# Designing a nanobody against a bacterial PadR domain protein

The target is a bacterial transcription regulator PadR N-terminal domain-containing protein.

Target sequence: MRGFIQPRLLLLLAKKTSHGYELMEALRAIPGSENLSDPGMMYRTLRQLEEAEVLRSAWDTGGRGPARRVYELTKIGHEHLEVWVAEIRKTRTHLDKFLAEYESIAENRSVKRRKRG

Starting nanobody, numbered sequentially along its chain: QVQLVETGGGLVQPGGSLKLSCAASGSIFDKYRTGWYRQAPGKQRELVATMIRDKSYISEDSVKGRFTISRDNAKNTVYLQMNSLKPEDTAVYYCNALNFLGVIETYWGQGTQVTVSS

Folding the sequences together gives this model.
């Protein structure tokens, strides 16, 4: 799951502009996501994405408490998300084919046992 | 490991045209964002144009309408067509390739000088 923090962040930001703490909370809410909830990895990934013009950030001083960085997906960032979605769909298709082949073998074994038995 | 080689730079009169080429050592267009940056003396490197999955994006700056990015998949080459060149376009132009599927990786060419002077 570590390779999926980037597309998850892109998806969250495509829904709305978000503070880092909101992104971390959203990552933690994903079932089975212990590897996605590492703050150091998340902030390192956000920095890399900003350096690549995929997102941009600014200080938000309008809320209660200390100023916090807010992150926004750029036009380039929306296209990066679309590329990730296409890659994920391709991977899902390959996995579905593998499972279908396996189920075909398992089904044939079950049919043969019922006929013999 | 991707190696990028820029060609096509040179000295040109204002109003002239140049076409930059960036040849990649391997197939890059499936998983890499490719593009052109430029760096004028004393300035930070800035994005000029980029191409993602056959869609092109041009900087909103003074190059809009004058520069066009394109690619040739069979040659693993990305191009920057520069028209109506102005002295402020003088810079070293860098090709880059950014892999954003998995670990983010960025590769840069050595750059090619473009000088626009009368």
């Amino acid at each position: 799951m570590r390779g999926f923090i980037q597309p998850r962040l892109l998806l969250l930001l495509a829904k709305k502009t978000s503070h880092g703490y909101e992104l971390m909370e959203a990552l933690r809410a994903i079932p089975g996501s212990e590897n996605l909830s590492d703050p150091g990895m998340m902030y390192r990934t956000l920095r890399q994405l900003e350096e690549a013009e995929v997102l941009r950030s600014a200080w938000d001083t309008g809320g209660r408490g200390p100023a916090r960085r807010v992150y926004e997906l750029t036009k380039i960032g929306h296209e990066h998300l679309e590329v990730w979605v296409a890659e994920i769909r391709k991977t899902r298709t390959h996995l579905d084919k593998f499972l279908a082949e396996y189920e075909s073998i398992a089904e044939n074994r079950s049919v043969k046992r019922r006929k013999r038995g | 490991q991707v190696q990028l080689v820029e060609t096509g730079g040179g000295l040109v009169q204002p109003g002239g045209s140049l076409k930059l080429s960036c040849a990649a050592s391997g197939s890059i267009f499936d998983k890499y964002r490719t593009g052109w940056y430029r760096q004028a003396p004393g300035k930070q490197r800035e994005l000029v144009a980029t191409m993602i999955r056959d869609k092109s994006y041009i900087s909103e700056d003074s190059v809009k309408g004058r520069f066009t990015i394109s690619r040739d998949n069979a040659k693993n080459t990305v191009y920057l067509q520069m028209n109506s060149l102005k002295p402020e376009d003088t810079a070293v132009y860098y090709c880059n390739a950014l892999n954003f599927l998995g670990v983010i990786e960025t590769y840069w060419g050595q750059g090619t000088q473009v000088t626009v002077s009368s």

All structures and outcomes here are computed predictions, with nothing measured in a lab.

## The surface around target His80

Problem: What does R33H+L98E+F100Y, spanning CDR1 and CDR3, do to the starting nanobody?

Solution: Predicted affinity falls sharply, and no reliable pose emerges. Originally, binder Arg33 hydrogen-bonds to target His80 and the Ala52 backbone, while binder Leu98 rests on Ala52 and Phe100 on target His80 and Val83. Histidine may lack arginine's reach, and the other mutations add polarity at nonpolar contacts. The start remains the working design.

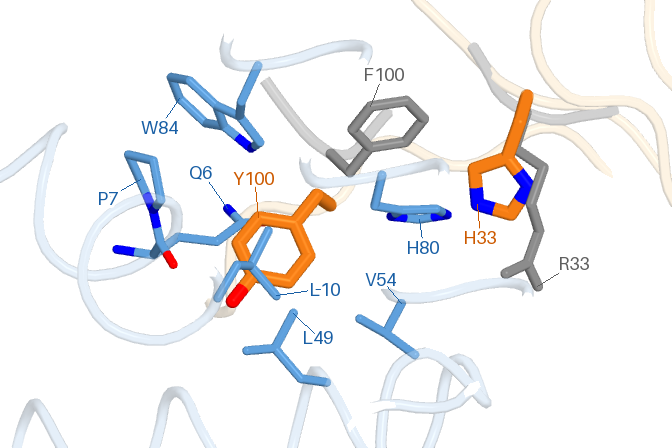
F100Y and R33H are overlaid on the earlier pose near target Gln6, His80 and Trp84, with old side chains gray, new ones orange and target residues blue. Only one of the repeated predictions is pictured each time, with dashes for its possible hydrogen bonds; only those that persist from model to model count as bonds in the text.

Problem: How does R33M+I52V+F100E fare, with a mutation in each CDR?

Solution: The mutant is far less likely to bind, by the model, which cannot place it with confidence. Methionine lacks Arg33's hydrogen-bonding group, valine shortens a side chain lying against target Glu79, and glutamate would bring charge beside target Val83. Any of these could contribute.

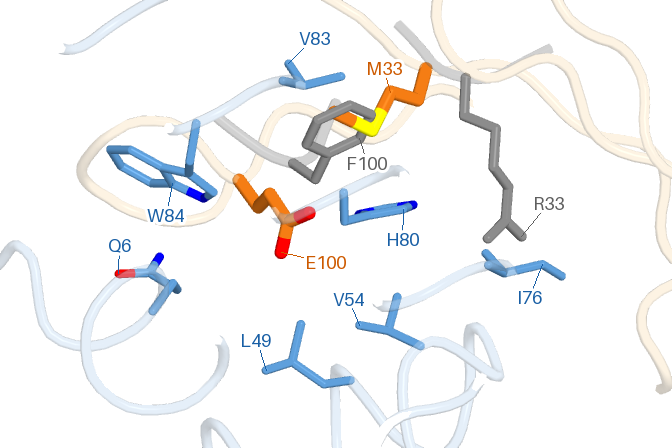
R33M and F100E are shown with target Ile76, His80 and Val83.

Problem: What happens with just the CDR3 pair L98E+F100Y?

Solution: It underperforms badly in silico, again without a dependable pose, so the first mutant's decline does not require R33H. Burying a carboxylate against target Ala52 or a hydroxyl near target His80 may be costly, but the two effects cannot be separated.

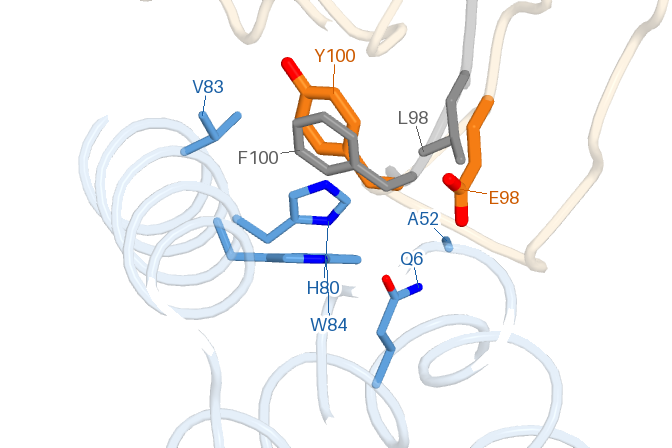
F100Y and L98E appear beside target Ala52, His80 and Val83.

Problem: What follows from I52Y+F100Q, in CDR2 and CDR3?

Solution: Predicted affinity drops steeply, leaving the pose uncertain. Tyrosine may crowd the spot where binder Ile52 meets target Glu79. Glutamine is uncharged but polar, and plausibly a poor substitute for Phe100 against target His80 and Val83.

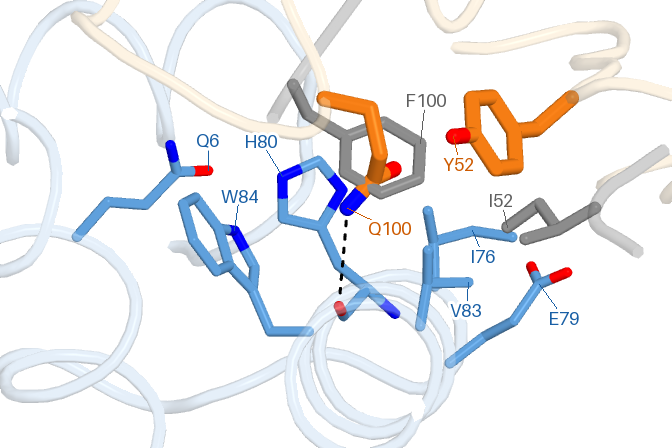
F100Q and I52Y are drawn with target Glu79, His80 and Val83.

## CDR2 and the flanks of the site

Problem: How does I52F+R53L+I104L compare with the working design?

Solution: By the model, it is much less likely to bind, and its placement is unresolved. In the working design, binder Ile52 touches target Glu79, Arg53 touches target Val83, and Ile104 touches target Gln6, Gln48 and Leu49. Added bulk or lost positive charge in CDR2 could matter more than exchanging isoleucine for its isomer.

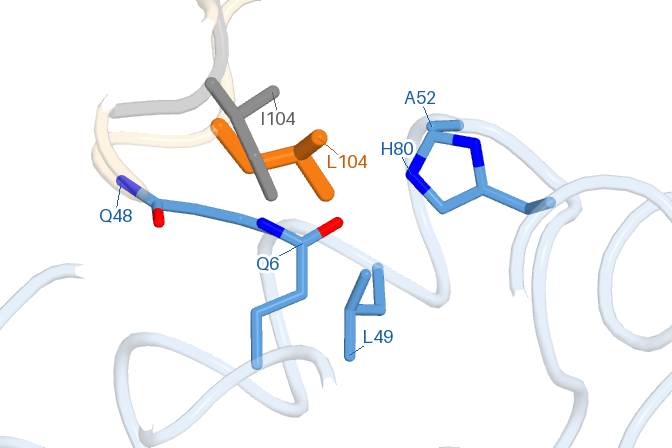
I104L is shown among target Gln6, Gln48 and Leu49.

Problem: What is the effect of R33Y+Y57V, in CDR1 and CDR2?

Solution: The mutant heavily underperforms in silico and finds no trustworthy pose. A rigid tyrosine is unlikely to reproduce Arg33's two-way hydrogen bonding, and valine may fall short of target Glu79, which binder Tyr57 contacts.

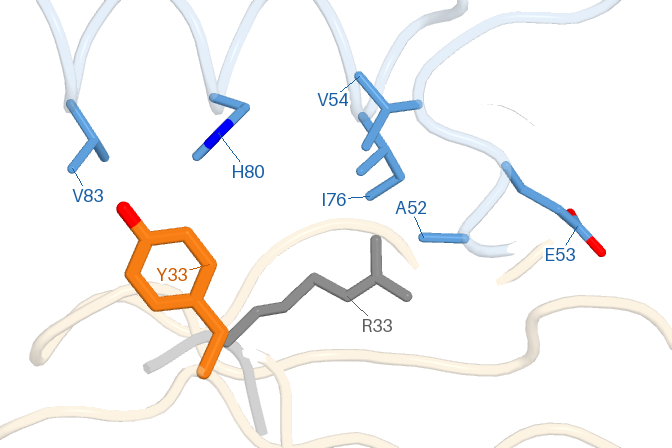
R33Y appears with target Ala52, Ile76 and His80.

Problem: How do three aromatic substitutions, R33Y+K55Y+L98F, fare?

Solution: Predicted affinity plunges, and the model settles on no arrangement. Besides replacing Arg33, the mutant removes binder Lys55's salt bridge to target Glu79 and enlarges the residue facing target Ala52. Rings offer more surface but probably cannot replace those polar links.

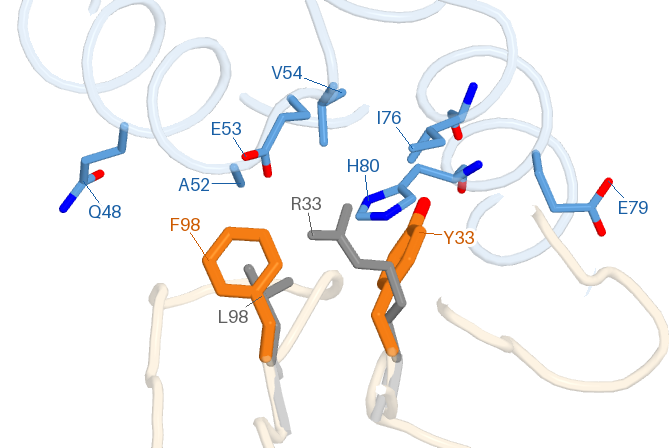
R33Y and L98F are superimposed on the earlier pose near target Ala52, Glu53 and His80.

Problem: What does I52V+L101M+I104L, in CDR2 and CDR3, change?

Solution: Predicted affinity is about level, and the working design stays. Binder Val52 keeps target Glu79 and adds His80, while Leu104 retains Ile104's partners. Binder Met101 holds target Trp84 and Glu87 but loses Val83, and Leu98 leaves target Ala52. Since I52V and I104L are tolerated here, their companion mutations look more responsible for the earlier declines.

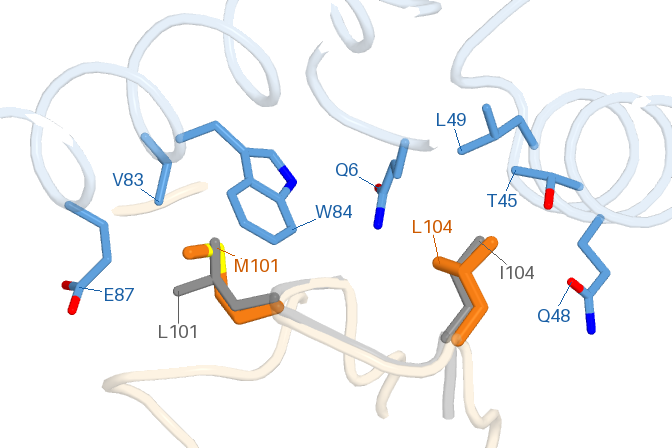
I104L and L101M are drawn with target Gln48, Leu49, Trp84 and Glu87.

Problem: What comes of F29D+I104G, in CDR1 and CDR3?

Solution: The mutant performs much like the working design in silico and is not adopted. Binder position 29 makes no lasting target contact either way. Gly104 only grazes target Gln48, but binder Val103 now meets Gln48 and Gln6. That may offset the missing side chain, along with the loss of binder Leu101's contact with target Val83 and Gly102's backbone hydrogen bond to Gln6.

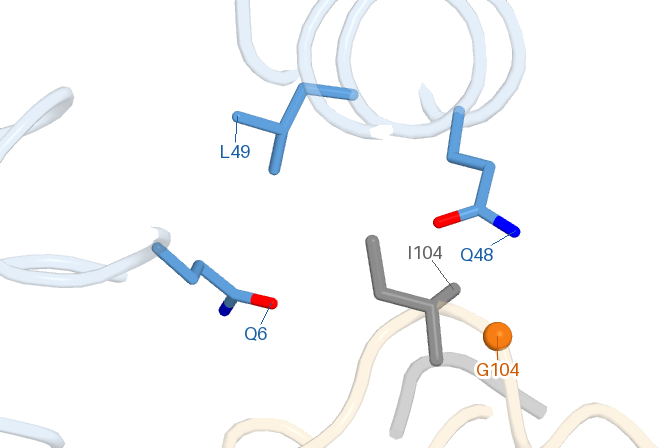
I104G is shown beside target Gln6, Gln48 and Leu49.

Problem: How does the CDR2 pair T50G+K55N perform?

Solution: It is far less likely to bind, by the model, and has no convincing pose. Glycine removes the side chain resting on target Ile76, and neutral asparagine cannot form a salt bridge with target Glu79. Both losses affect one helix and may compound each other.

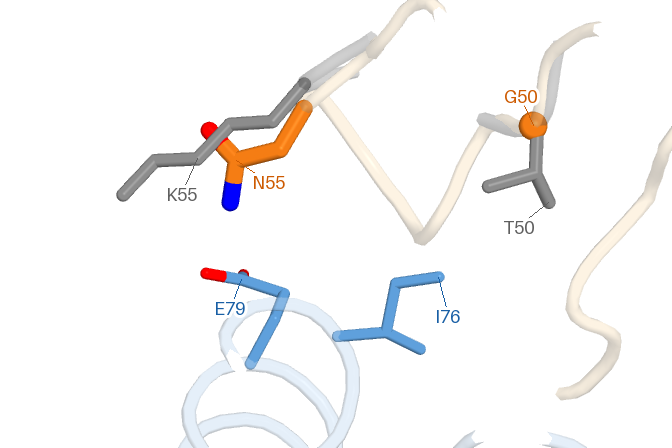
K55N and T50G are overlaid on the earlier pose beside target Ile76 and Glu79.

## The CDR3 tip and target Trp84

Problem: What does F29D+F100I, in CDR1 and CDR3, do?

Solution: Predicted affinity rises, making this the working design. Binder Ile100 keeps Phe100's packing on target His80 and Val83 and its backbone hydrogen bond to Trp84, though not the one to Gln6. Binder Lys31 gains a salt bridge to target Glu87, while Leu98 loses target Ala52. A compact hydrophobic residue may fit better at 100, but Asp29, although away from the target, could help by reshaping CDR1.

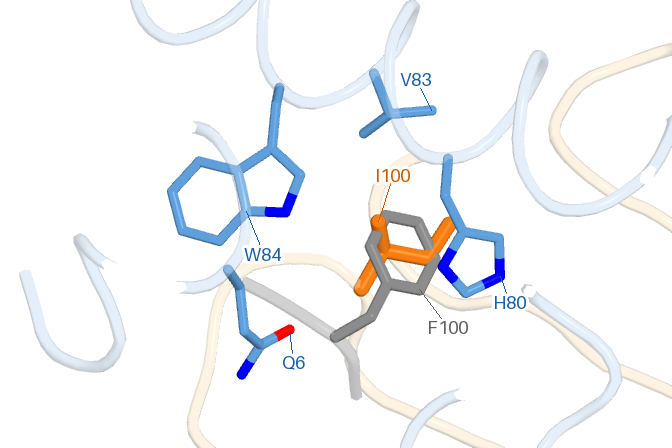
F100I appears with target Gln6, His80, Val83 and Trp84.

Problem: How does R53P+I100T+G102W, in CDR2 and CDR3, compare with this working design?

Solution: It falls far behind in silico, with no credible pose. Proline removes binder Arg53's contact with target Val83 and its current salt bridge to Glu79. Threonine keeps Ile100's branching but adds polarity. Tryptophan may crowd the loop where binder Gly102's backbone bonds to target Gln6.

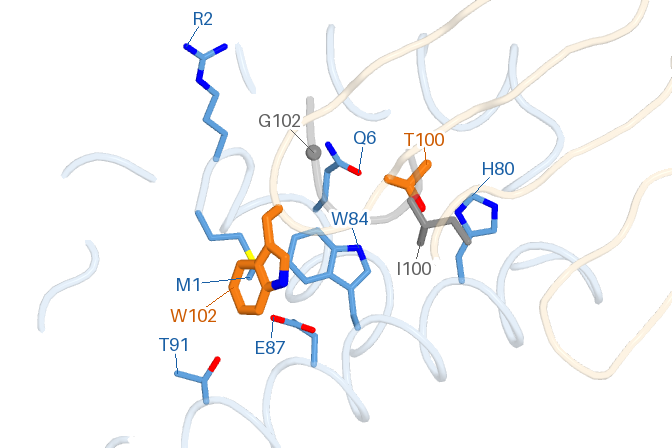
I100T and G102W are placed on the earlier pose near target Gln6, His80 and Trp84.

Problem: What happens with L101H+V103Y+I104S, all in CDR3?

Solution: Predicted affinity falls a long way, and the complex is poorly defined. Histidine brings polarity where binder Leu101 covers target Val83, Trp84 and Glu87, and tyrosine greatly enlarges a residue that only brushes target Gln6. Serine shrinks position 104, but glycine is tolerated there, so lost bulk alone seems an unlikely cause.

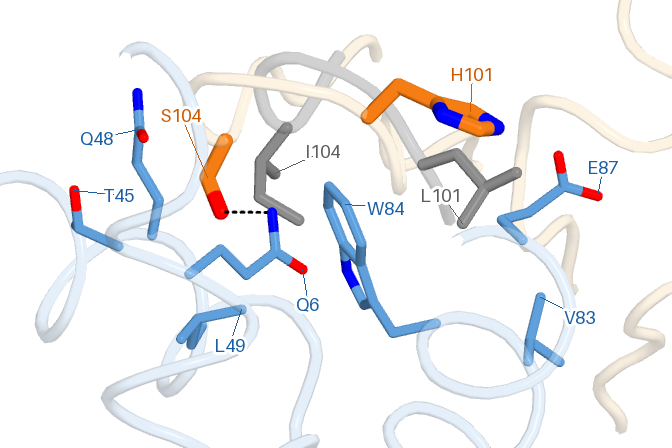
I104S and L101H are shown with target Gln48, Leu49, Val83 and Trp84.

Problem: What is the result of the adjacent CDR3 mutations I100L+L101K?

Solution: The mutant is less likely to bind, by the model. Binder Leu100 still contacts target His80 and Val83 but loses the backbone bond to Trp84. Binder Lys101 forms a salt bridge with target Glu87 while giving up Val83 and Trp84. Binder Lys31 loses its own bridge to Glu87, and Tyr57 leaves target Lys75. The new ion pair apparently just replaces another, at the cost of nonpolar packing.

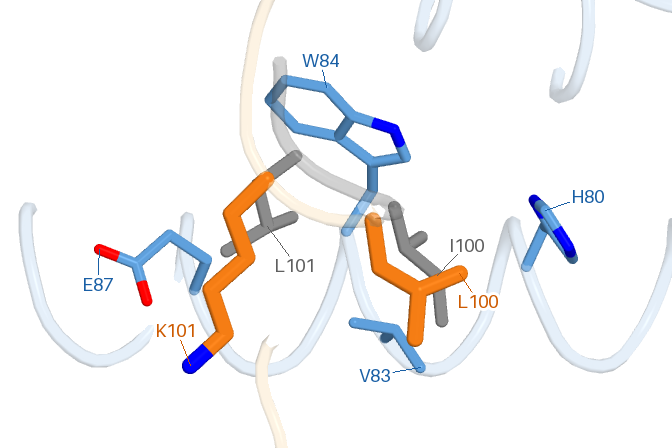
I100L and L101K are drawn with target His80, Val83, Trp84 and Glu87.

## Along the helix from target Lys75 to Glu87

Problem: How does K31N+Y57I+I104G fare, with one mutation per CDR?

Solution: It outperforms the working design in silico and replaces it. Binder Asn31 still touches target Glu87, shedding both Lys31's salt bridge and its proximity to the like-charged target Lys90. Binder Arg53 switches its bridge from Glu79 to Glu87, itself nearing Lys90, and Asp30 approaches Glu87 unfavorably.

Binder Ile57 keeps target Ile76 but drops Tyr57's Lys75 contact and Glu79 hydrogen bond. Gly104 again just skims target Gln48, as binder Leu101 loses target Val83 and Gly102 its bond to Gln6. These contacts do not readily explain the gain.

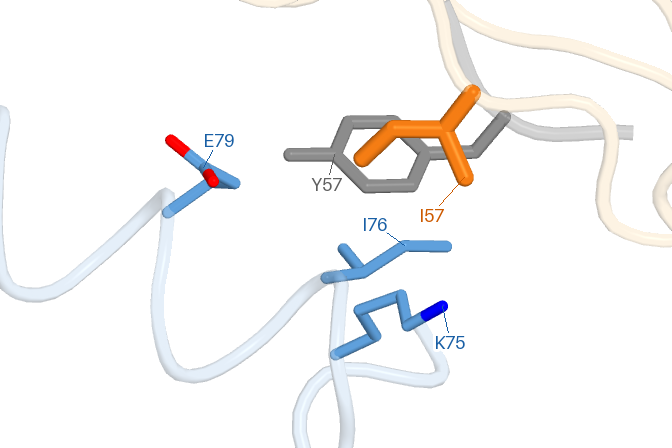
Y57I appears beside target Lys75, Ile76 and Glu79.

Problem: What does T34V+L101F+G102N, in CDR1 and CDR3, bring?

Solution: Predicted affinity rises, and the mutant becomes the working design. Binder Phe101 keeps target Trp84 and Glu87 and recovers Val83, suggesting that a broad ring suits this patch. Binder position 34 stays off the target and 102 still only brushes Gln6, though either could act through conformation. Binder Ile57 gains target Lys75 and Val103 gains target Ala52. Target Glu87 parts from binder Asp30, Asn31 and Arg53, removing both a repulsion and a salt bridge.

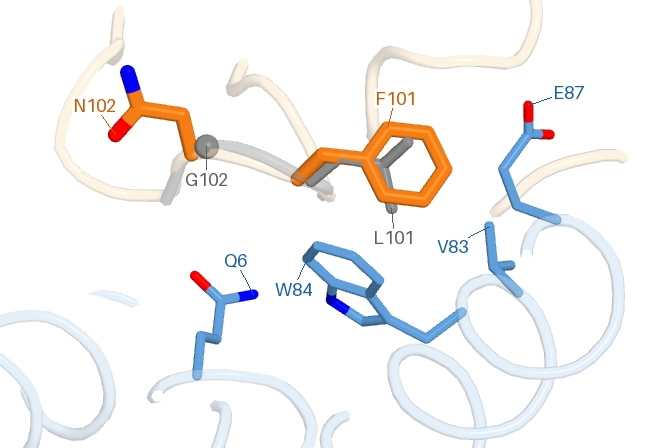
L101F and G102N are shown with target Gln6, Val83, Trp84 and Glu87.

Problem: What do two isomer swaps, I52L+I100L, do in CDR2 and CDR3?

Solution: The mutant underperforms in silico by a wide margin. Binder Leu52 keeps target Glu79 but loses Ile76. Binder Leu100 keeps target Val83, stops packing on His80 and moves its backbone hydrogen bond from Gln6 to His80. Binder Arg33 loses target Ile76 and His80, Arg53 nears target Lys90, and Ile58 picks up target Lys75 and Ile76. Moving the side-chain branches seems enough to shift the interface.

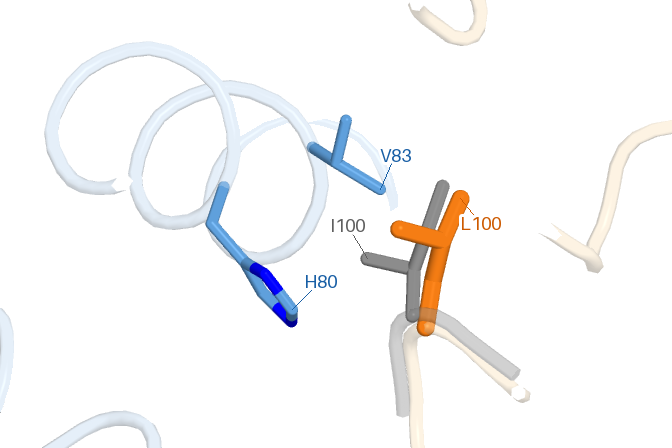
I100L is drawn beside target His80 and Val83.

## What this target wants

The best design carries F29D+K31N+T34V+Y57I+F100I+L101F+G102N+I104G. It far outperforms the start in silico and has a confidently predicted interface.

Final sequence: QVQLVETGGGLVQPGGSLKLSCAASGSIDDNYRVGWYRQAPGKQRELVATMIRDKSIISEDSVKGRFTISRDNAKNTVYLQMNSLKPEDTAVYYCNALNIFNVGETYWGQGTQVTVSS

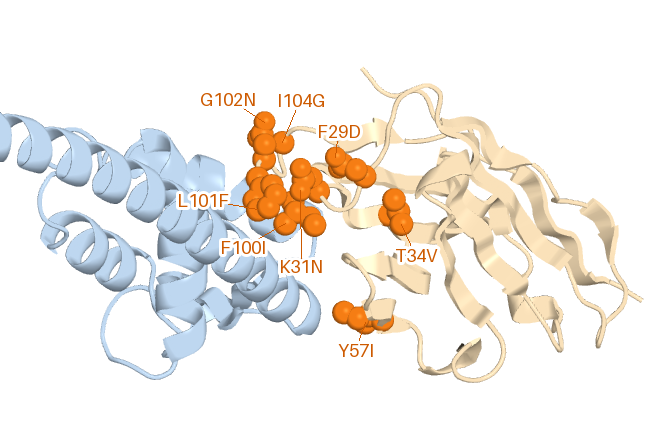
The whole final complex shows the target in pale blue, the binder in pale orange and side chains that differ from the start as orange spheres.

The predictions favor a hydrophobic CDR3 tip, with binder Ile100 against target His80 and Val83, and Phe101 across target Val83, Trp84 and Glu87. Beside it, binder Leu98 meets target Ala52 and Val103 covers Gln48, Leu49 and Ala52, while position 104 needs no side chain.

They also favor keeping binder Arg33 to hydrogen-bond with target His80 and the Ala52 backbone, and Lys55 to pair with target Glu79. Around target Ile76, the preferred binder residues are compact and beta-branched: Thr50, Ile52 and Ile57. Binder Arg53 adds packing on target Val83.

Avoid replacing Arg33 or Lys55, putting polar residues at 100 or 101, placing rings at 52, or assuming that leucine can stand in for isoleucine at 52 or 100. Every mutant with such a change underperforms in silico, although each carries several mutations, so the individual preferences remain inferences.